# Tuning a minibinder against a bacterial phosphoglycerate mutase family protein

Here is our target, a bacterial phosphoglycerate mutase family protein: MAERDLPLLLVRHAVAEDSHALGDEARALTPQGRAAFRQHAKKLTRLTPLMGIITSPLVRAVQTAELLADALGLSHVEVHPALVPMKGAARNVLKLARDVGPGWALVGHNPSLERAAALALGHALPDKLRKGCAVALRPEGRVFSLQWMAAPGRSLRRP

And here is the starting minibinder, 89 residues long: MSVSVTRILGAFMEKAGENGYIVLALLGRQKDGKFVVVRWRGKANPEEDTWDWTQEIVLETKDEEEARKVFERLREEAKKEIAEIRKKL

Co-folded model of the target and the binder:
Amino acid sequence: MAERDLPLLLVRHAVAEDSHALGDEARALTPQGRAAFRQHAKKLTRLTPLMGIITSPLVRAVQTAELLADALGLSHVEVHPALVPMKGAARNVLKLARDVGPGWALVGHNPSLERAAALALGHALPDKLRKGCAVALRPEGRVFSLQWMAAPGRSLRRP
Amino acid sequence: MSVSVTRILGAFMEKAGENGYIVLALLGRQKDGKFVVVRWRGKANPEEDTWDWTQEIVLETKDEEEARKVFERLREEAKKEIAEIRKKL
């Protein structure tokens, strides 16, 4: 499959602890969240190959990205601050998506990922961006179109 | 502005005044067994309604304890910087 035919994925981190003694930044994936996402990552690799993964530096996002990298056979992931969960992050996520282009997965957080997807599409997603869910976006000039949504344990959703 | 990693050991993020952000990470890099302490600084870009990020790799070392101490020091320095900015507002 040609590189330009690959989607750009937005991936919400998998299920994490509600809290952590060292603060929000240190919240890790639960054992159940890790197990569910590991299986989900295998499914994602069958839907599309990926050339790389960029993640928020927060523990839960990096752990999610590592599970996806393992499934893809990638030896590393990249960390980028545009994906941190802060107010106003959605436009930075969109900018990063445009800069890296098709064949990449961006692992981050809500509400910024849902908002970035809406900006990219020009309309809201047809379903909630659940934890661990991947949204596949196809570039079409300045906007994107929705190719599919895939959430852990749920059927693939096409537009 | 990205850093290639295979493990994350610590993170810190906080808004620094109206127009700034500070992000710190303590990372493990498998390819050479080093620990990396990274600081990103975000500056508001009102024209694009985005944030402009700069990256500084503060330390690369094989000594995990050294990296942890530097990360903790930078986190405390960031908290003081943010507190000083708040006093001026």

Let's walk along the site. The binder's first strand pairs with a target strand through backbone hydrogen bonds to V77 and V79, then passes the target's P57, V59 and V62 to reach E25. The binder's fourth strand meets the target's P81, M86, R91 and N92.

All structures and binding outcomes here are computed predictions, not measurements. Each round makes substitutions in the best design so far.

## Round 1: I8M and V23F

We begin with two hydrophobic residues. I8 rests against the target's P57, V59 and V62, and V23 against its V84. The pair comes out far behind in the prediction and is dropped. No reliable pose emerges, so there are no new contacts to inspect. Either replacement may fit its space poorly.

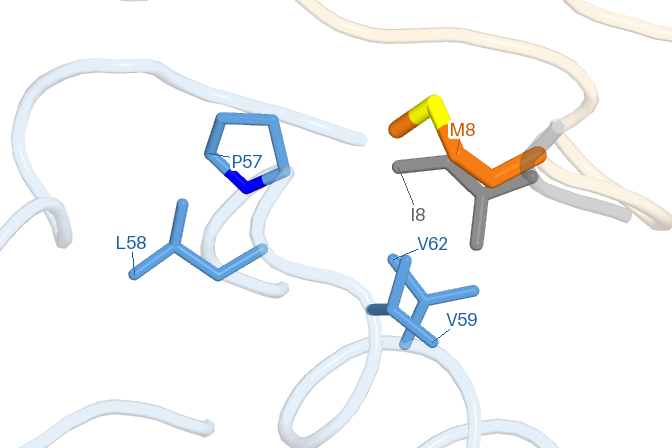
I8M near target P57, L58, V59 and V62, with the old side chain gray, the new one orange and target residues blue. In every panel, a dashed line is a polar contact in that particular model; only those that persist from model to model count as bonds in the text.

## Round 2: S4T and A11K

S4 only grazes target residues H76, V77 and E78, while A11 lies against the target's E25. This variant scores far below the start, which we keep. Again the binder cannot be placed with confidence. Lysine beside a glutamate looks attractive, but it may be too long here, and this round cannot separate the two substitutions.

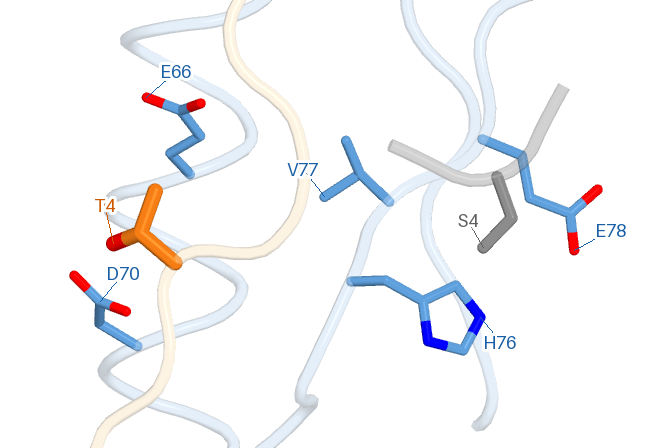
S4T, with the variant laid onto the earlier pose, near target H76, V77 and E78.

## Round 3: A11V

Now A11, beside the target's E25, changes alone. The result is predicted to bind better and becomes the best design so far. Valine retains that contact and reaches target P57, although binder M13 loses its backbone hydrogen bond to E25. A compact hydrophobic branch probably fills space that alanine leaves empty.

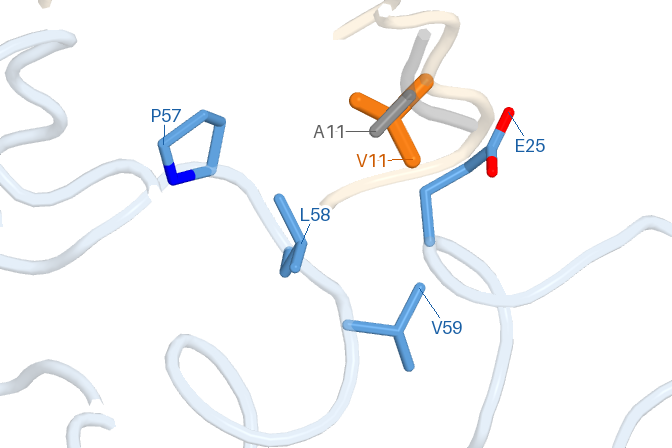
A11V beside target E25, P57, L58 and V59.

## Round 4: S2P

S2, just before the first strand, hydrogen bonds to the target's E78. Proline is predicted to be harmful, so serine stays. The ring touches E78 without bonding to it, and binder M1 loses its backbone hydrogen bond to target H80. Proline has neither a hydroxyl nor a backbone NH to donate, and its rigidity may also shift its neighbor.

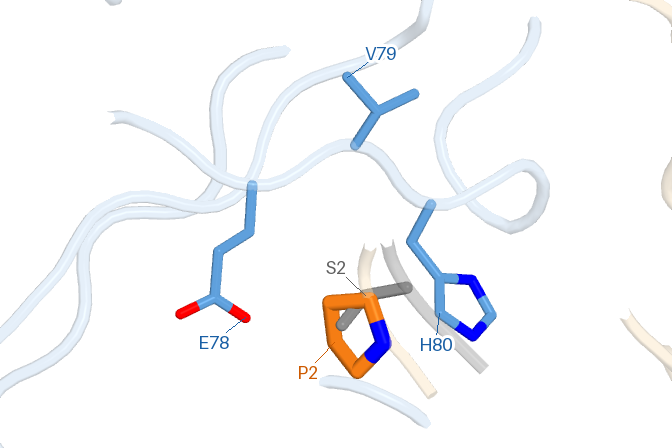
S2P beside target E78, V79 and H80.

## Round 5: W51R

On the fourth strand, W51 leans on target M86 and hydrogen bonds to the backbone of target K87, while its own backbone bonds to target N92. Arginine scores far below the best design so far and is discarded. Surprisingly, all those contacts survive, and only binder T50's contact with N92 disappears. That hardly explains so large a drop. Perhaps a flexible, charged chain covers M86 less well than a broad aromatic ring.

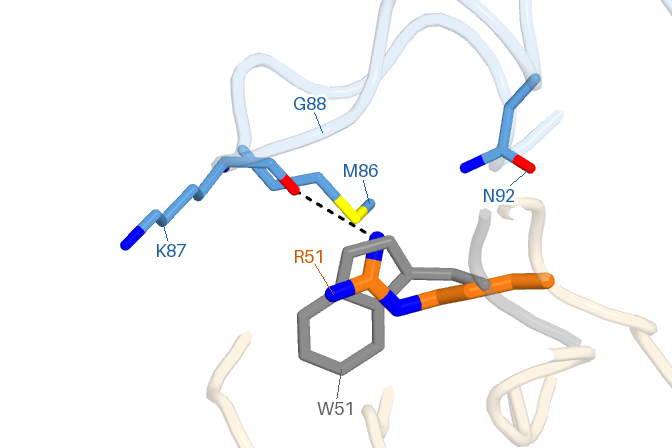
W51R among target M86, K87, G88 and N92.

## Round 6: S4K

Back to S4, which skims the target strand from H76 to E78. With lysine, the design is predicted to bind worse, and we leave it behind. The new side chain meets target H76, but binder T6 loses that contact. Farther off, target N92 trades packing with binder T50 for W51. The long lysine may simply displace a neighbor.

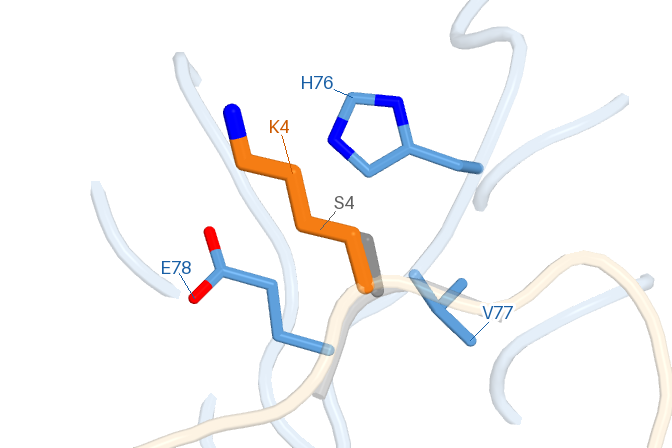
S4K near target H76, V77 and E78.

## Round 7: V5I and T6S

V5 pairs its backbone with target V77 and nestles against both V77 and V79, while T6 touches target H76. Together the substitutions come out ahead in the prediction, and both carry forward. Isoleucine preserves valine's contacts, and serine merely brushes the target's E66 and S75. Fuller hydrophobic packing is a plausible reason, though neither substitution is tested alone.

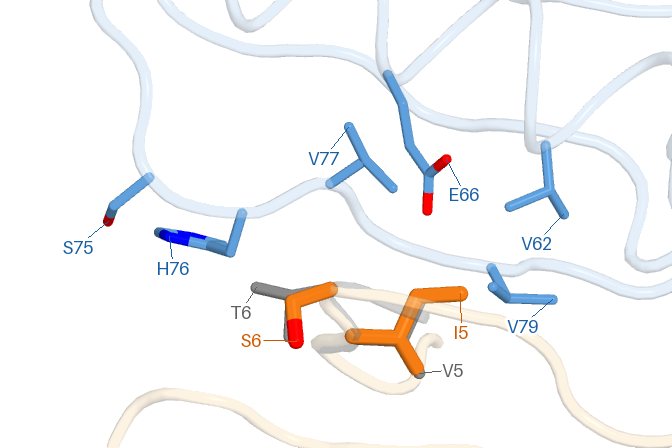
V5I and T6S with target V62, E66, S75, H76, V77 and V79.

## Round 8: V3A and G17D

V3 pairs backbone to backbone with target V79, whereas G17 sits in a loop without lasting target contact. The prediction puts this variant far behind, so neither substitution stays. A3 loses the pairing and only skims target S75, suggesting a shifted pose. Alanine favors strands less than valine does, but replacing a flexible loop glycine could also contribute.

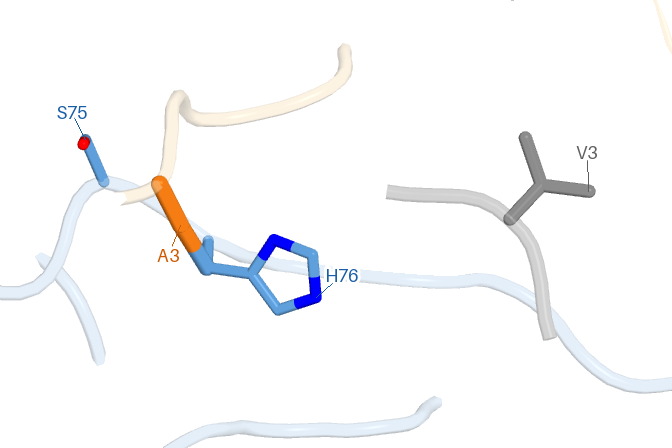
V3A, with the old binder laid onto the new pose, near target S75 and H76.

## Round 9: S4T and F71L

By now, S4 makes a backbone hydrogen bond to target E78. F71, in the binder's helix, has no regular partner on the target. This pair scores far above the best design so far and takes its place.

T4 settles against target H76, and hydrogen bonds appear along the strand: binder S6 to the backbone of target S75, and the backbones of binder I8 and M13 to target E66 and E25. Some packing goes, between binder I5 and target V77, and between binder I8 and V11 and target P57. Threonine's preference for strands may help, or leucine may adjust the fold. In hindsight, A11K looks the likelier culprit in round 2.

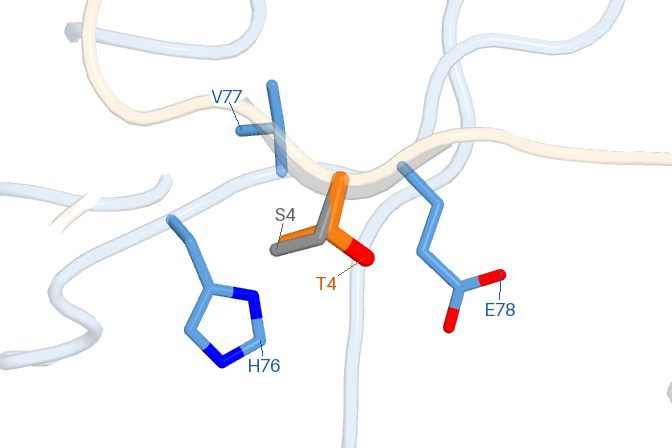
S4T alongside target H76, V77 and E78.

## Round 10: D49T and W53Y

D49 lightly touches the target's G88 and R91, and W53 covers its P81 and V84. The substitutions are predicted to be harmless but bring no gain, so they are not kept. Threonine remains peripheral. Tyrosine holds P81 but loses V84, and binder W51 slips off target G88. A smaller aromatic ring apparently suffices.

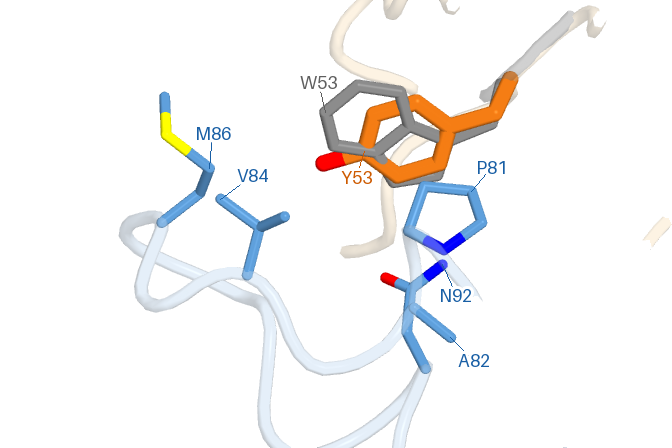
W53Y near target P81, A82, V84, M86 and N92.

## Round 11: N19L and I22M

Loop residue N19 makes no persistent target contact, while I22, on the second strand, meets target M86. The variant comes out level in the prediction and is set aside. Methionine still reaches M86, and target V84 exchanges binder W53 for L24. The hydrophobic coverage seems to be rearranged without growing.

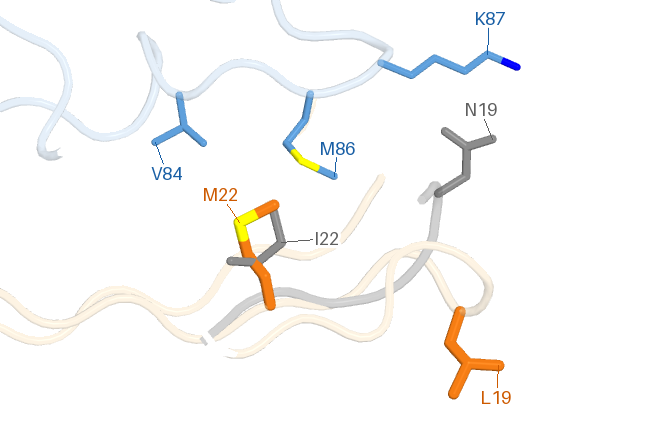
I22M and N19L, with target V84, M86 and K87.

## Round 12: I8Q

I8 sits against target V59 and V62, its backbone bonded to target E66. Glutamine is predicted to bind about equally well, and isoleucine stays. Q8 preserves those contacts and adds a hydrogen bond to the backbone of target P57. However, binder S6 loses its bond to target S75, and binder W53 leaves target V84. The gain and losses may cancel.

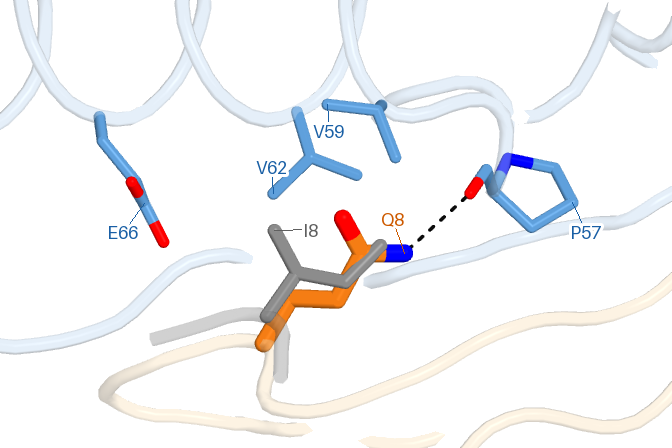
I8Q among target P57, V59, V62 and E66.

## Round 13: R7H and E18Q

R7 is in only glancing contact with target E66, and loop residue E18 has no consistent target partner. The pair scores about even with the best design so far, which stands. Histidine does hydrogen bond to E66, but such a bond may gain little over bonding with water.

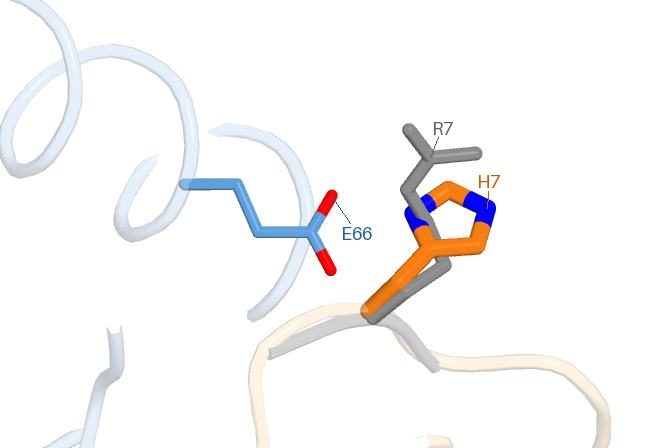
R7H beside target E66.

## Round 14: E18L

Here E18, still without a stable target contact, changes alone. Predicted binding hardly moves, and we keep glutamate. Leucine finds no partner either, which probably explains the indifference.

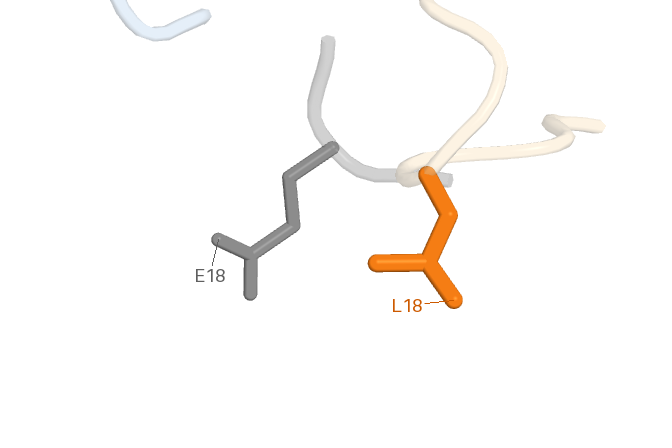
E18L, with the old binder laid onto the new pose and no target residue close enough to draw.

## Round 15: E48N and D49E

Both E48 and D49 graze target R91, and D49 also brushes target G88. The prediction is essentially a tie, so neither substitution is adopted. N48 stays marginal, while the longer E49 forms a salt bridge with R91 and binder W51 loses contact with G88. That loss, or the cost of shedding water, may offset the bridge.

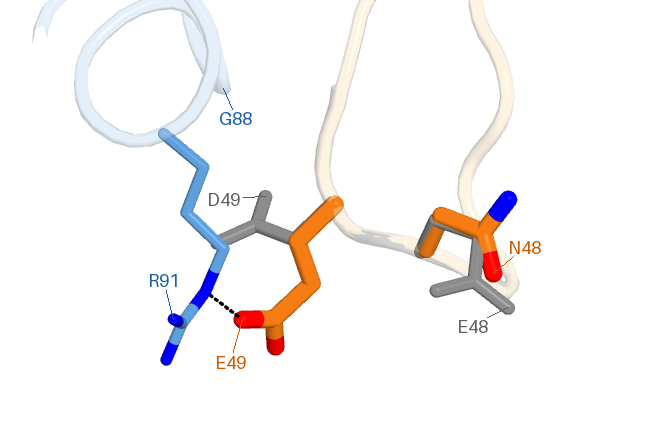
D49E and E48N near target G88 and R91.

## The resulting design: S4T, V5I, T6S, A11V and F71L

The overall best is the design from round 9: MSVTISRILGVFMEKAGENGYIVLALLGRQKDGKFVVVRWRGKANPEEDTWDWTQEIVLETKDEEEARKVLERLREEAKKEIAEIRKKL

It is predicted to bind far better than the start, with a confidently modelled interface.

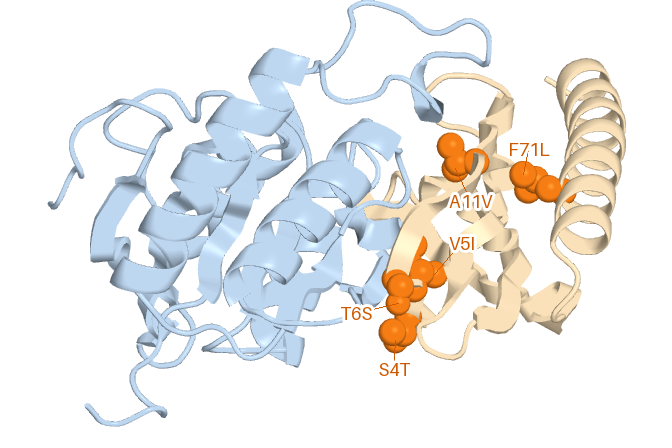
The final complex, with the target pale blue, the binder pale orange and the side chains changed from the start as orange spheres.

So what does this target want? First, the predictions favor a well-seated strand, with binder V3 and I5 pairing to target V79 and V77, and serine at position 2 bonding to target E78. The best design has beta-branched residues at positions 3 to 5 and serine at 6, although T4, I5, S6 and L71 all arrive in paired substitutions.

Second, they favor hydrophobic cover beside that strand: a compact valine at binder position 11 near target E25, tryptophan at 51 over target M86, and an aromatic ring at 53 on target P81. Binder L26 and W40 also cover target P57 and V79, but are never varied. Position 8 accepts isoleucine or glutamine, and 22 isoleucine or methionine.

Finally, the predictions disfavor proline at 2, lysine at 4 and arginine at 51, along with the pairs I8M/V23F, S4T/A11K and V3A/G17D. Changing loop residues 18 and 19, or adding polar contacts to the target's E66 or R91 from positions 7 and 49, brings no clear predicted gain.